The target was OLC1v1015554C1 from Oldenlandia corymbosa var. corymbosa.

Target sequence: MKMAMPKFEISFASSAQSVWMLILTLYFLAAGNGSMAVTMDAYLVFIDQPNGQEIMPFAVQILSSVLDSPTAAVKAIEYVQTFTGPGFSAVLTRDQASQLQSQPGVLSVEKTKKFSLD

Starting minibinder sequence: QEDSLFIRRQGNKVYGYLVQEDPKNPTLFIEVDLDKNEIILKESNTPKVKRLKLPKGITEEQLEEVMVELAKQYAKSGDIDEVQEVPLNQ

Predicted starting complex, target first:
Amino acid sequence: MKMAMPKFEISFASSAQSVWMLILTLYFLAAGNGSMAVTMDAYLVFIDQPNGQEIMPFAVQILSSVLDSPTAAVKAIEYVQTFTGPGFSAVLTRDQASQLQSQPGVLSVEKTKKFSLD
Amino acid sequence: QEDSLFIRRQGNKVYGYLVQEDPKNPTLFIEVDLDKNEIILKESNTPKVKRLKLPKGITEEQLEEVMVELAKQYAKSGDIDEVQEVPLNQ
């Protein structure tokens, strides 16, 4: 029933026509080889939370350094939590999760398995 | 029908958390200690804790199935006192 649009809609309003063409070219080359897949998974990130700072603002700060913007960081965060330690869950590529492991304030990055209960 | 169990492993410890209505507030935590062959269930909003035994030699897939079943029992009852050990494989 939902629209089956796993691909992002990219706004054409960007004034950088050359960048748009470059993005399409890179996507086409990856698709043309038939082997490029961008897989995103949920990762649970444990943080060294600074005293007096809320988890969400700190998580956004950390993710912004990996995802290019605070807006992207907020969209990537599924939830924050404090069980077994302060942290957050985010939907990331493997490369983004790898970069995140080296960020200041990150104690660990763990890929999680999700099971739907039925 | 949006209930989900998230599982992660850290060495010989396996952790689970159950998300039901609010993804920011898991309702049940499951902690597994593979060295002690124990499962600990912890409710989020009460001091209740329940300990269950885990058979030796359980595979990762069997453990995940056990954890999912425990989470299902809790999602149905809302009370860890009603959650019972899961028989493995008949």

All structures and binding outcomes were computed, not measured.

The first candidate, binder swaps D3->N + F6->L + I7->W, was predicted to bind more loosely than the starting design. Originally, loop residue D3 and first-strand I7 formed backbone hydrogen bonds with target L117 and K113, while F6 lay against target K114. No reliable complex emerged, leaving the responsible swap unidentified.

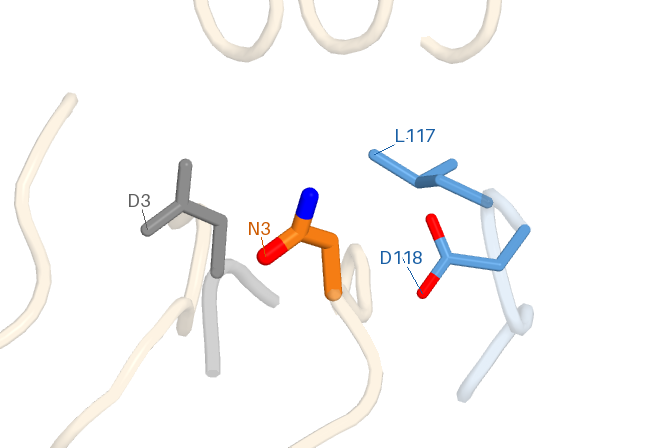
D3->N beside target L117 and D118, with old side chains gray, new ones orange and target residues blue. The close-ups each come from a single predicted structure, whose polar contacts are dashed; the text goes by what most predictions agree on, which may be fewer bonds.

With Y17->M + E31->R + A71->L, the modelled grip was weaker than that of the best design so far. Second-strand Y17 had hydrogen-bonded to target Y79 and touched F83, helix residue A71 had met target L117, and third-strand E31 had no steady partner. The placement became uncertain, possibly through loss of the ring or crowding by leucine.

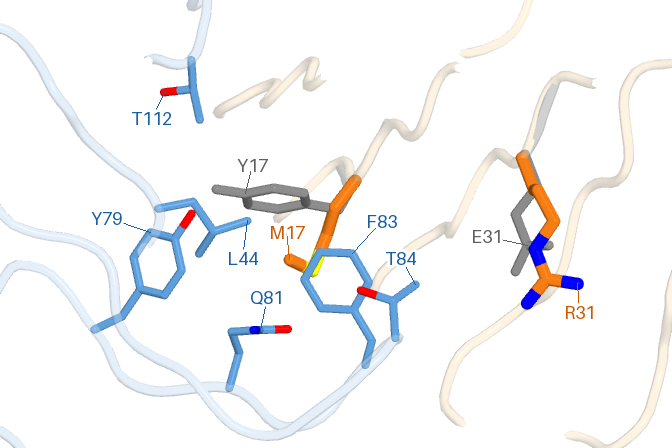
Y17->M + E31->R overlaid on the earlier pose, near target Y79, Q81 and F83.

Predicted affinity decreased following F6->V + P23->Q + A71->I. These strand, loop and helix positions had contacted target K114, Y79 and L117, respectively. Without a dependable pose, their effects could not be separated.

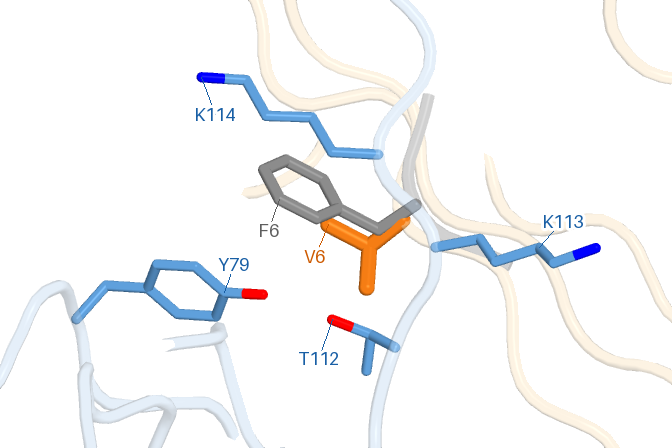
F6->V overlaid on the earlier pose, near target Y79, T112, K113 and K114.

Q1->E + R9->Y + Q10->S left predicted binding about the same and was not retained. First-strand R9 and Q10 had only grazed target E110. Y9 now rested against target K113 and S10 hydrogen-bonded to E110, while position 1 stayed free. Binder Y17 gained target T84 but lost its hydrogen bond to Y79, so the changes may have offset one another.

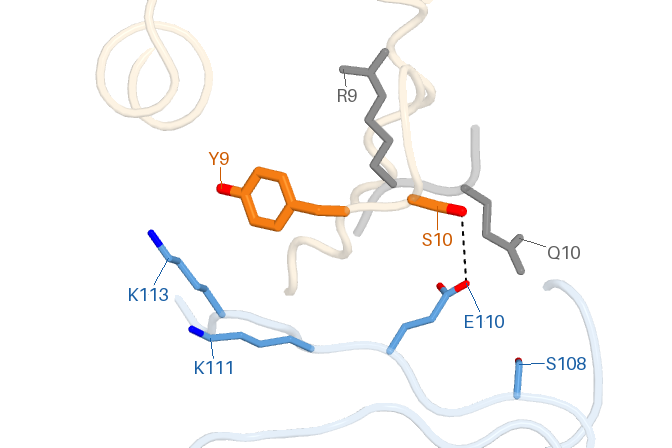
R9->Y + Q10->S with target S108, E110, K111 and K113.

For L5->S, predicted binding got worse. First-strand L5 had shared a backbone hydrogen bond with target F115, and serine gave no credible complex. Because serine can make the same bond, the larger nonpolar side chain probably helped hold the strand in position.

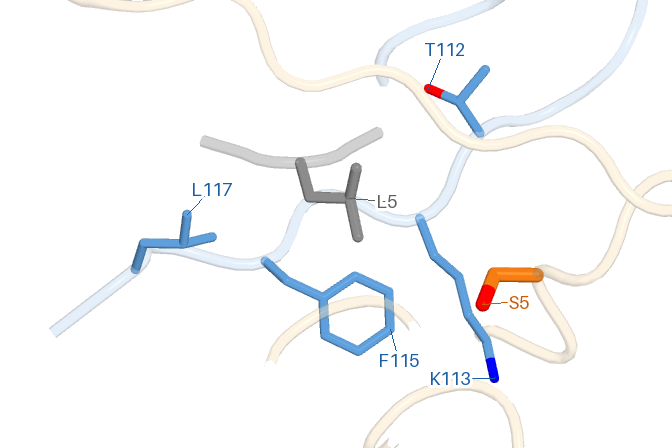
L5->S overlaid on the earlier pose, near target F115 and L117.

V68->A + A71->E likely made a looser binder. These helix residues had touched target F115 and L117, and the candidate found no settled position. Shrinking one and charging the other plausibly spoiled a hydrophobic seat for those target side chains.

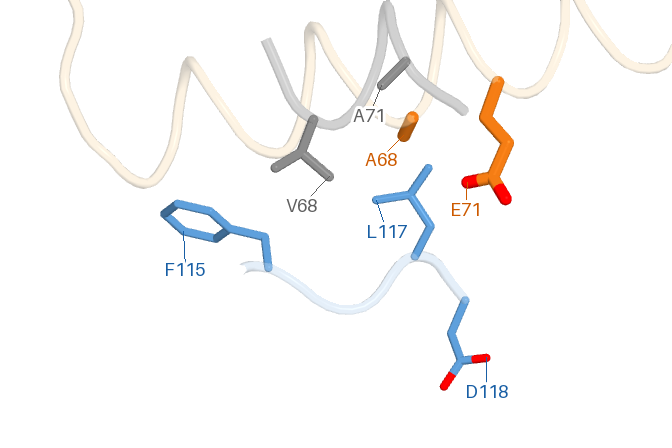
V68->A + A71->E overlaid on the earlier pose, near target F115, L117 and D118.

With D3->N alone, the binder was expected to grip about as tightly as the best design so far, which remained the starting sequence. Asparagine preserved the backbone bond and contact with target L117, and binder R8 gained a salt bridge to target E110. The charge at position 3 therefore seemed dispensable, pointing to F6->L or I7->W in the first candidate.

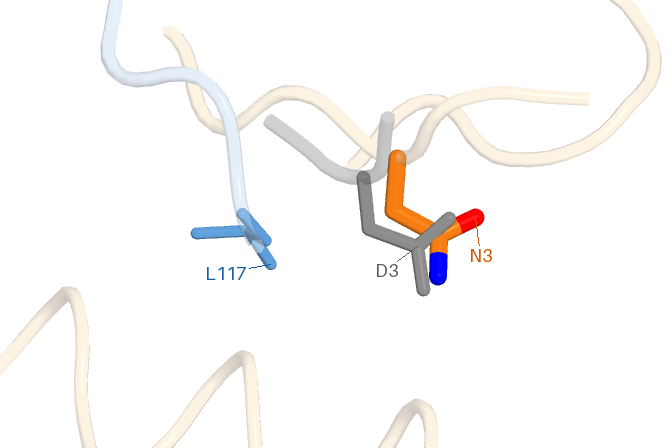
D3->N beside target L117.

Computed affinity fell following D3->N + E64->R + A71->L. Helix residue E64 had touched target F115 and formed a salt bridge with K113, and no trustworthy pose remained. Since D3->N was tolerated alone, likely causes were arginine repelling K113, leucine crowding target L117, or both.

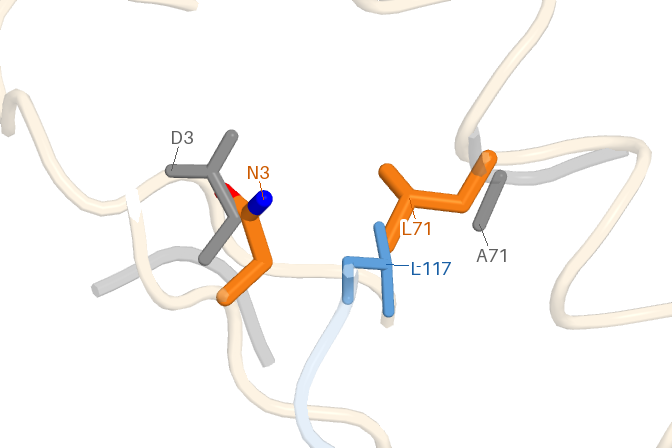
D3->N + A71->L overlaid on the earlier pose, near target L117.

S4->D made no clear difference to predicted binding and was dropped. This first-strand position kept its contact with target K114 and added a salt bridge to it. Exposed charge pairs often barely repay the cost of shedding water, which may have applied here.

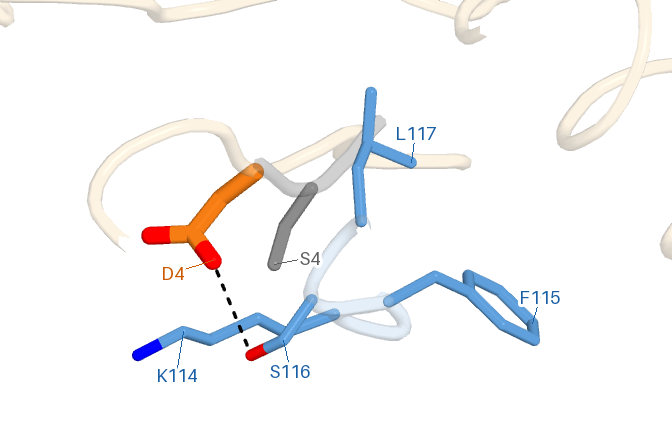
S4->D with target K114, F115, S116 and L117.

For E64->L, modelled binding worsened. Leucine could offer nonpolar contact to target F115 but could not pair with K113, and the complex became poorly defined. This isolated swap suggested that the helix needed its acidic residue.

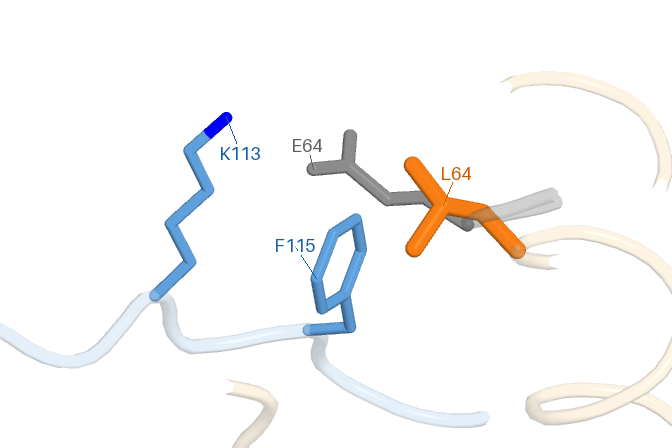
E64->L near target K113 and F115.

L5->M was predicted to make a far tighter binder and became the best design so far. The backbone bond to target F115 persisted. Elsewhere, binder F6 gained target A42 and E78, while Y17 gained Q81 and lost its hydrogen bond to Y79. Flexible methionine may have let the sheet settle differently, although its own contacts did not explain the gain.

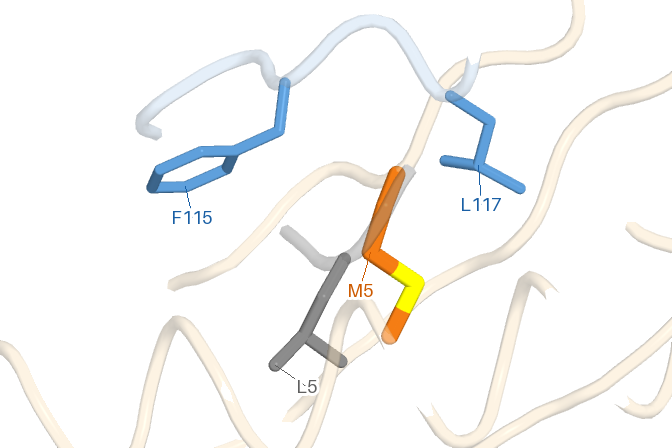
L5->M beside target F115 and L117.

Once M5->V + K24->E was made, the predicted grip was far looser than that of the best design so far. V5 kept the backbone bond to target F115 and added contact with L117. Loop residue 24 exchanged contact with target M56 and a backbone bond to V80 for a salt bridge with target K7. Binder F6 lost target A42 and E78, and Y15 lost T84. These losses apparently outweighed the additions, but neither swap was isolated.

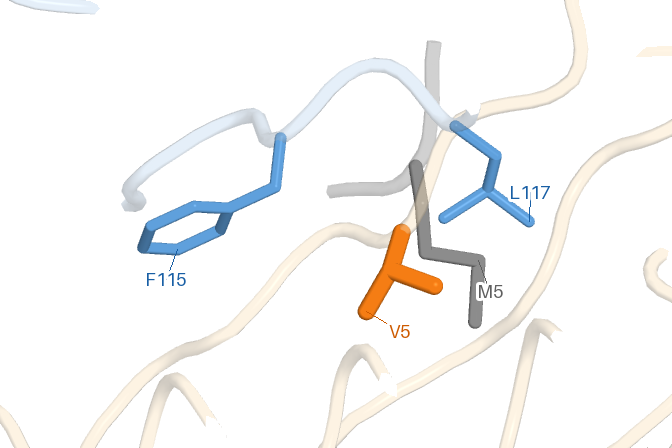
M5->V beside target F115 and L117.

Predicted affinity increased following Y17->L + N25->M, and both were carried forward alongside M5. Second-strand L17 retained target Y79, Q81 and F83 but gave up tyrosine's contact with L44 and hydrogen bond to T84. Loop residue 25 lost a marginal contact with target V80, and binder P26 left target Y79. The contacts offered no explanation for the improvement.

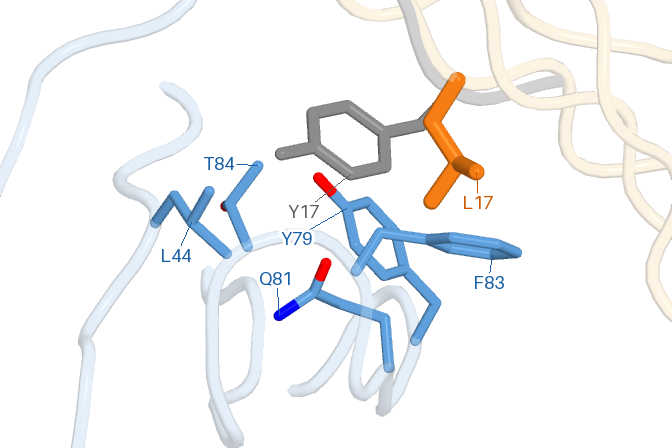
Y17->L among target L44, Y79, Q81, F83 and T84.

M5->L + R8->L + L17->Y improved predicted binding again and became the best design so far. L5 kept its backbone bond to target F115. First-strand R8 had touched target L44, F46 and T112, with a hydrogen bond to T84 and a salt bridge to E110, whereas L8 simply lay against F46 and E110. Y17 regained target L44 and its T84 bond but left F83, and binder L18 and A71 met target L117. Nonpolar leucine may have suited F46 and left T84 free for tyrosine, though credit could not be divided.

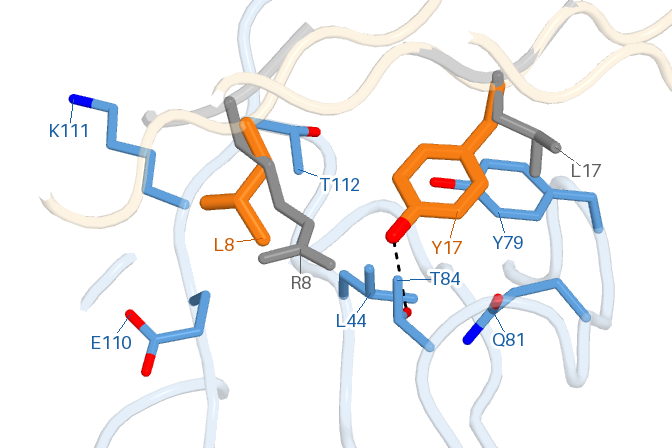
R8->L + L17->Y near target L44, Y79, T84 and E110, with the old binder overlaid on the new pose.

For Q1->K, predicted binding stayed where it was, and the swap was not kept. Neither side chain at the binder's N-terminus held a steady target contact, so the added charge apparently had no partner.

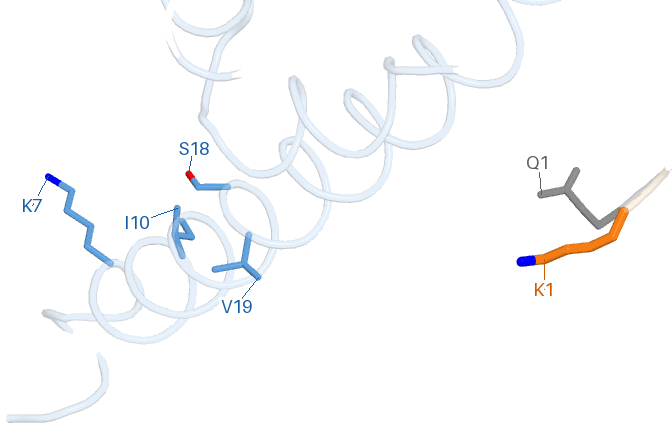
Q1->K with target K7, I10, S18 and V19.

E2->D + F6->V likely made a far looser binder. Loop residue E2 had hydrogen-bonded to target S116, a contact the shorter aspartate lost. F6 had spanned target A42, E78, Y79 and K114, whereas valine reached only T112. The pose shifted, and although binder E60 formed a salt bridge with target K113, E64 lost packing against that lysine and Y17 lost target L44 and its T84 bond. Both shortened side chains may have contributed.

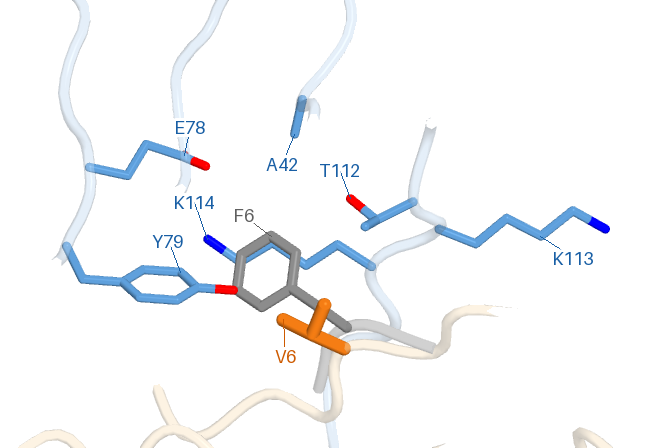
F6->V with target A42, E78, Y79, T112, K113 and K114.

With Q1->E + L5->M + P23->F, the modelled grip was far weaker than that of the best design so far. Loop positions 1 and 23 had no steady target contact before or after, and M5 kept the backbone bond to target F115. The pose nevertheless moved, with binder L8 trading target F46 for L44 and P26 meeting target Y79. Removing proline may have loosened the loop, or methionine's earlier benefit may have depended on its surroundings.

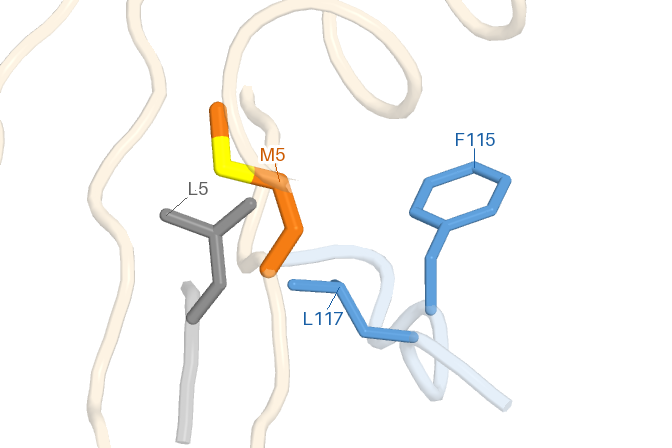
L5->M beside target F115 and L117.

The best design overall came from M5->L + R8->L + L17->Y. It differed from the start only by R8->L + N25->M, yet was predicted to bind far better, with a confidently modelled interface.

Final sequence: QEDSLFILRQGNKVYGYLVQEDPKMPTLFIEVDLDKNEIILKESNTPKVKRLKLPKGITEEQLEEVMVELAKQYAKSGDIDEVQEVPLNQ

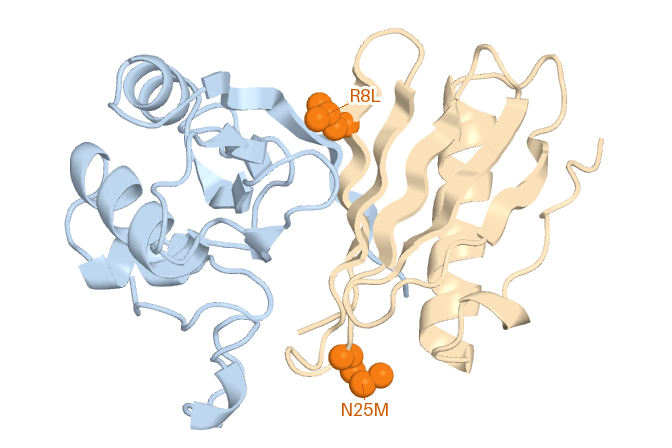
The final complex, with the target pale blue, the binder pale orange and side chains differing from the start as orange spheres.

The predictions favored a binder that pairs with the target's C-terminal segment, through backbone bonds from binder positions 3, 5 and 7 to target L117, F115 and K113. Position 5 suited leucine or methionine, depending on context. On the helix, they favored acidic E64 opposite target K113, nonpolar V68 against F115 and small A71 beside L117. Across the target's sheet and neighboring loop, the preferred arrangement placed aromatic F6 by A42, E78 and Y79, nonpolar L8 by F46, and Y17 by L44 and T84, although leucine was also accommodated at 17.

The predictions argued against serine at binder position 5 and against losing the acid at 64. Shrinking F6 and enlarging or charging A71 were also disfavored, though only tested in combinations. Changing the charge at positions 1, 3 or 4 brought no clear predicted gain.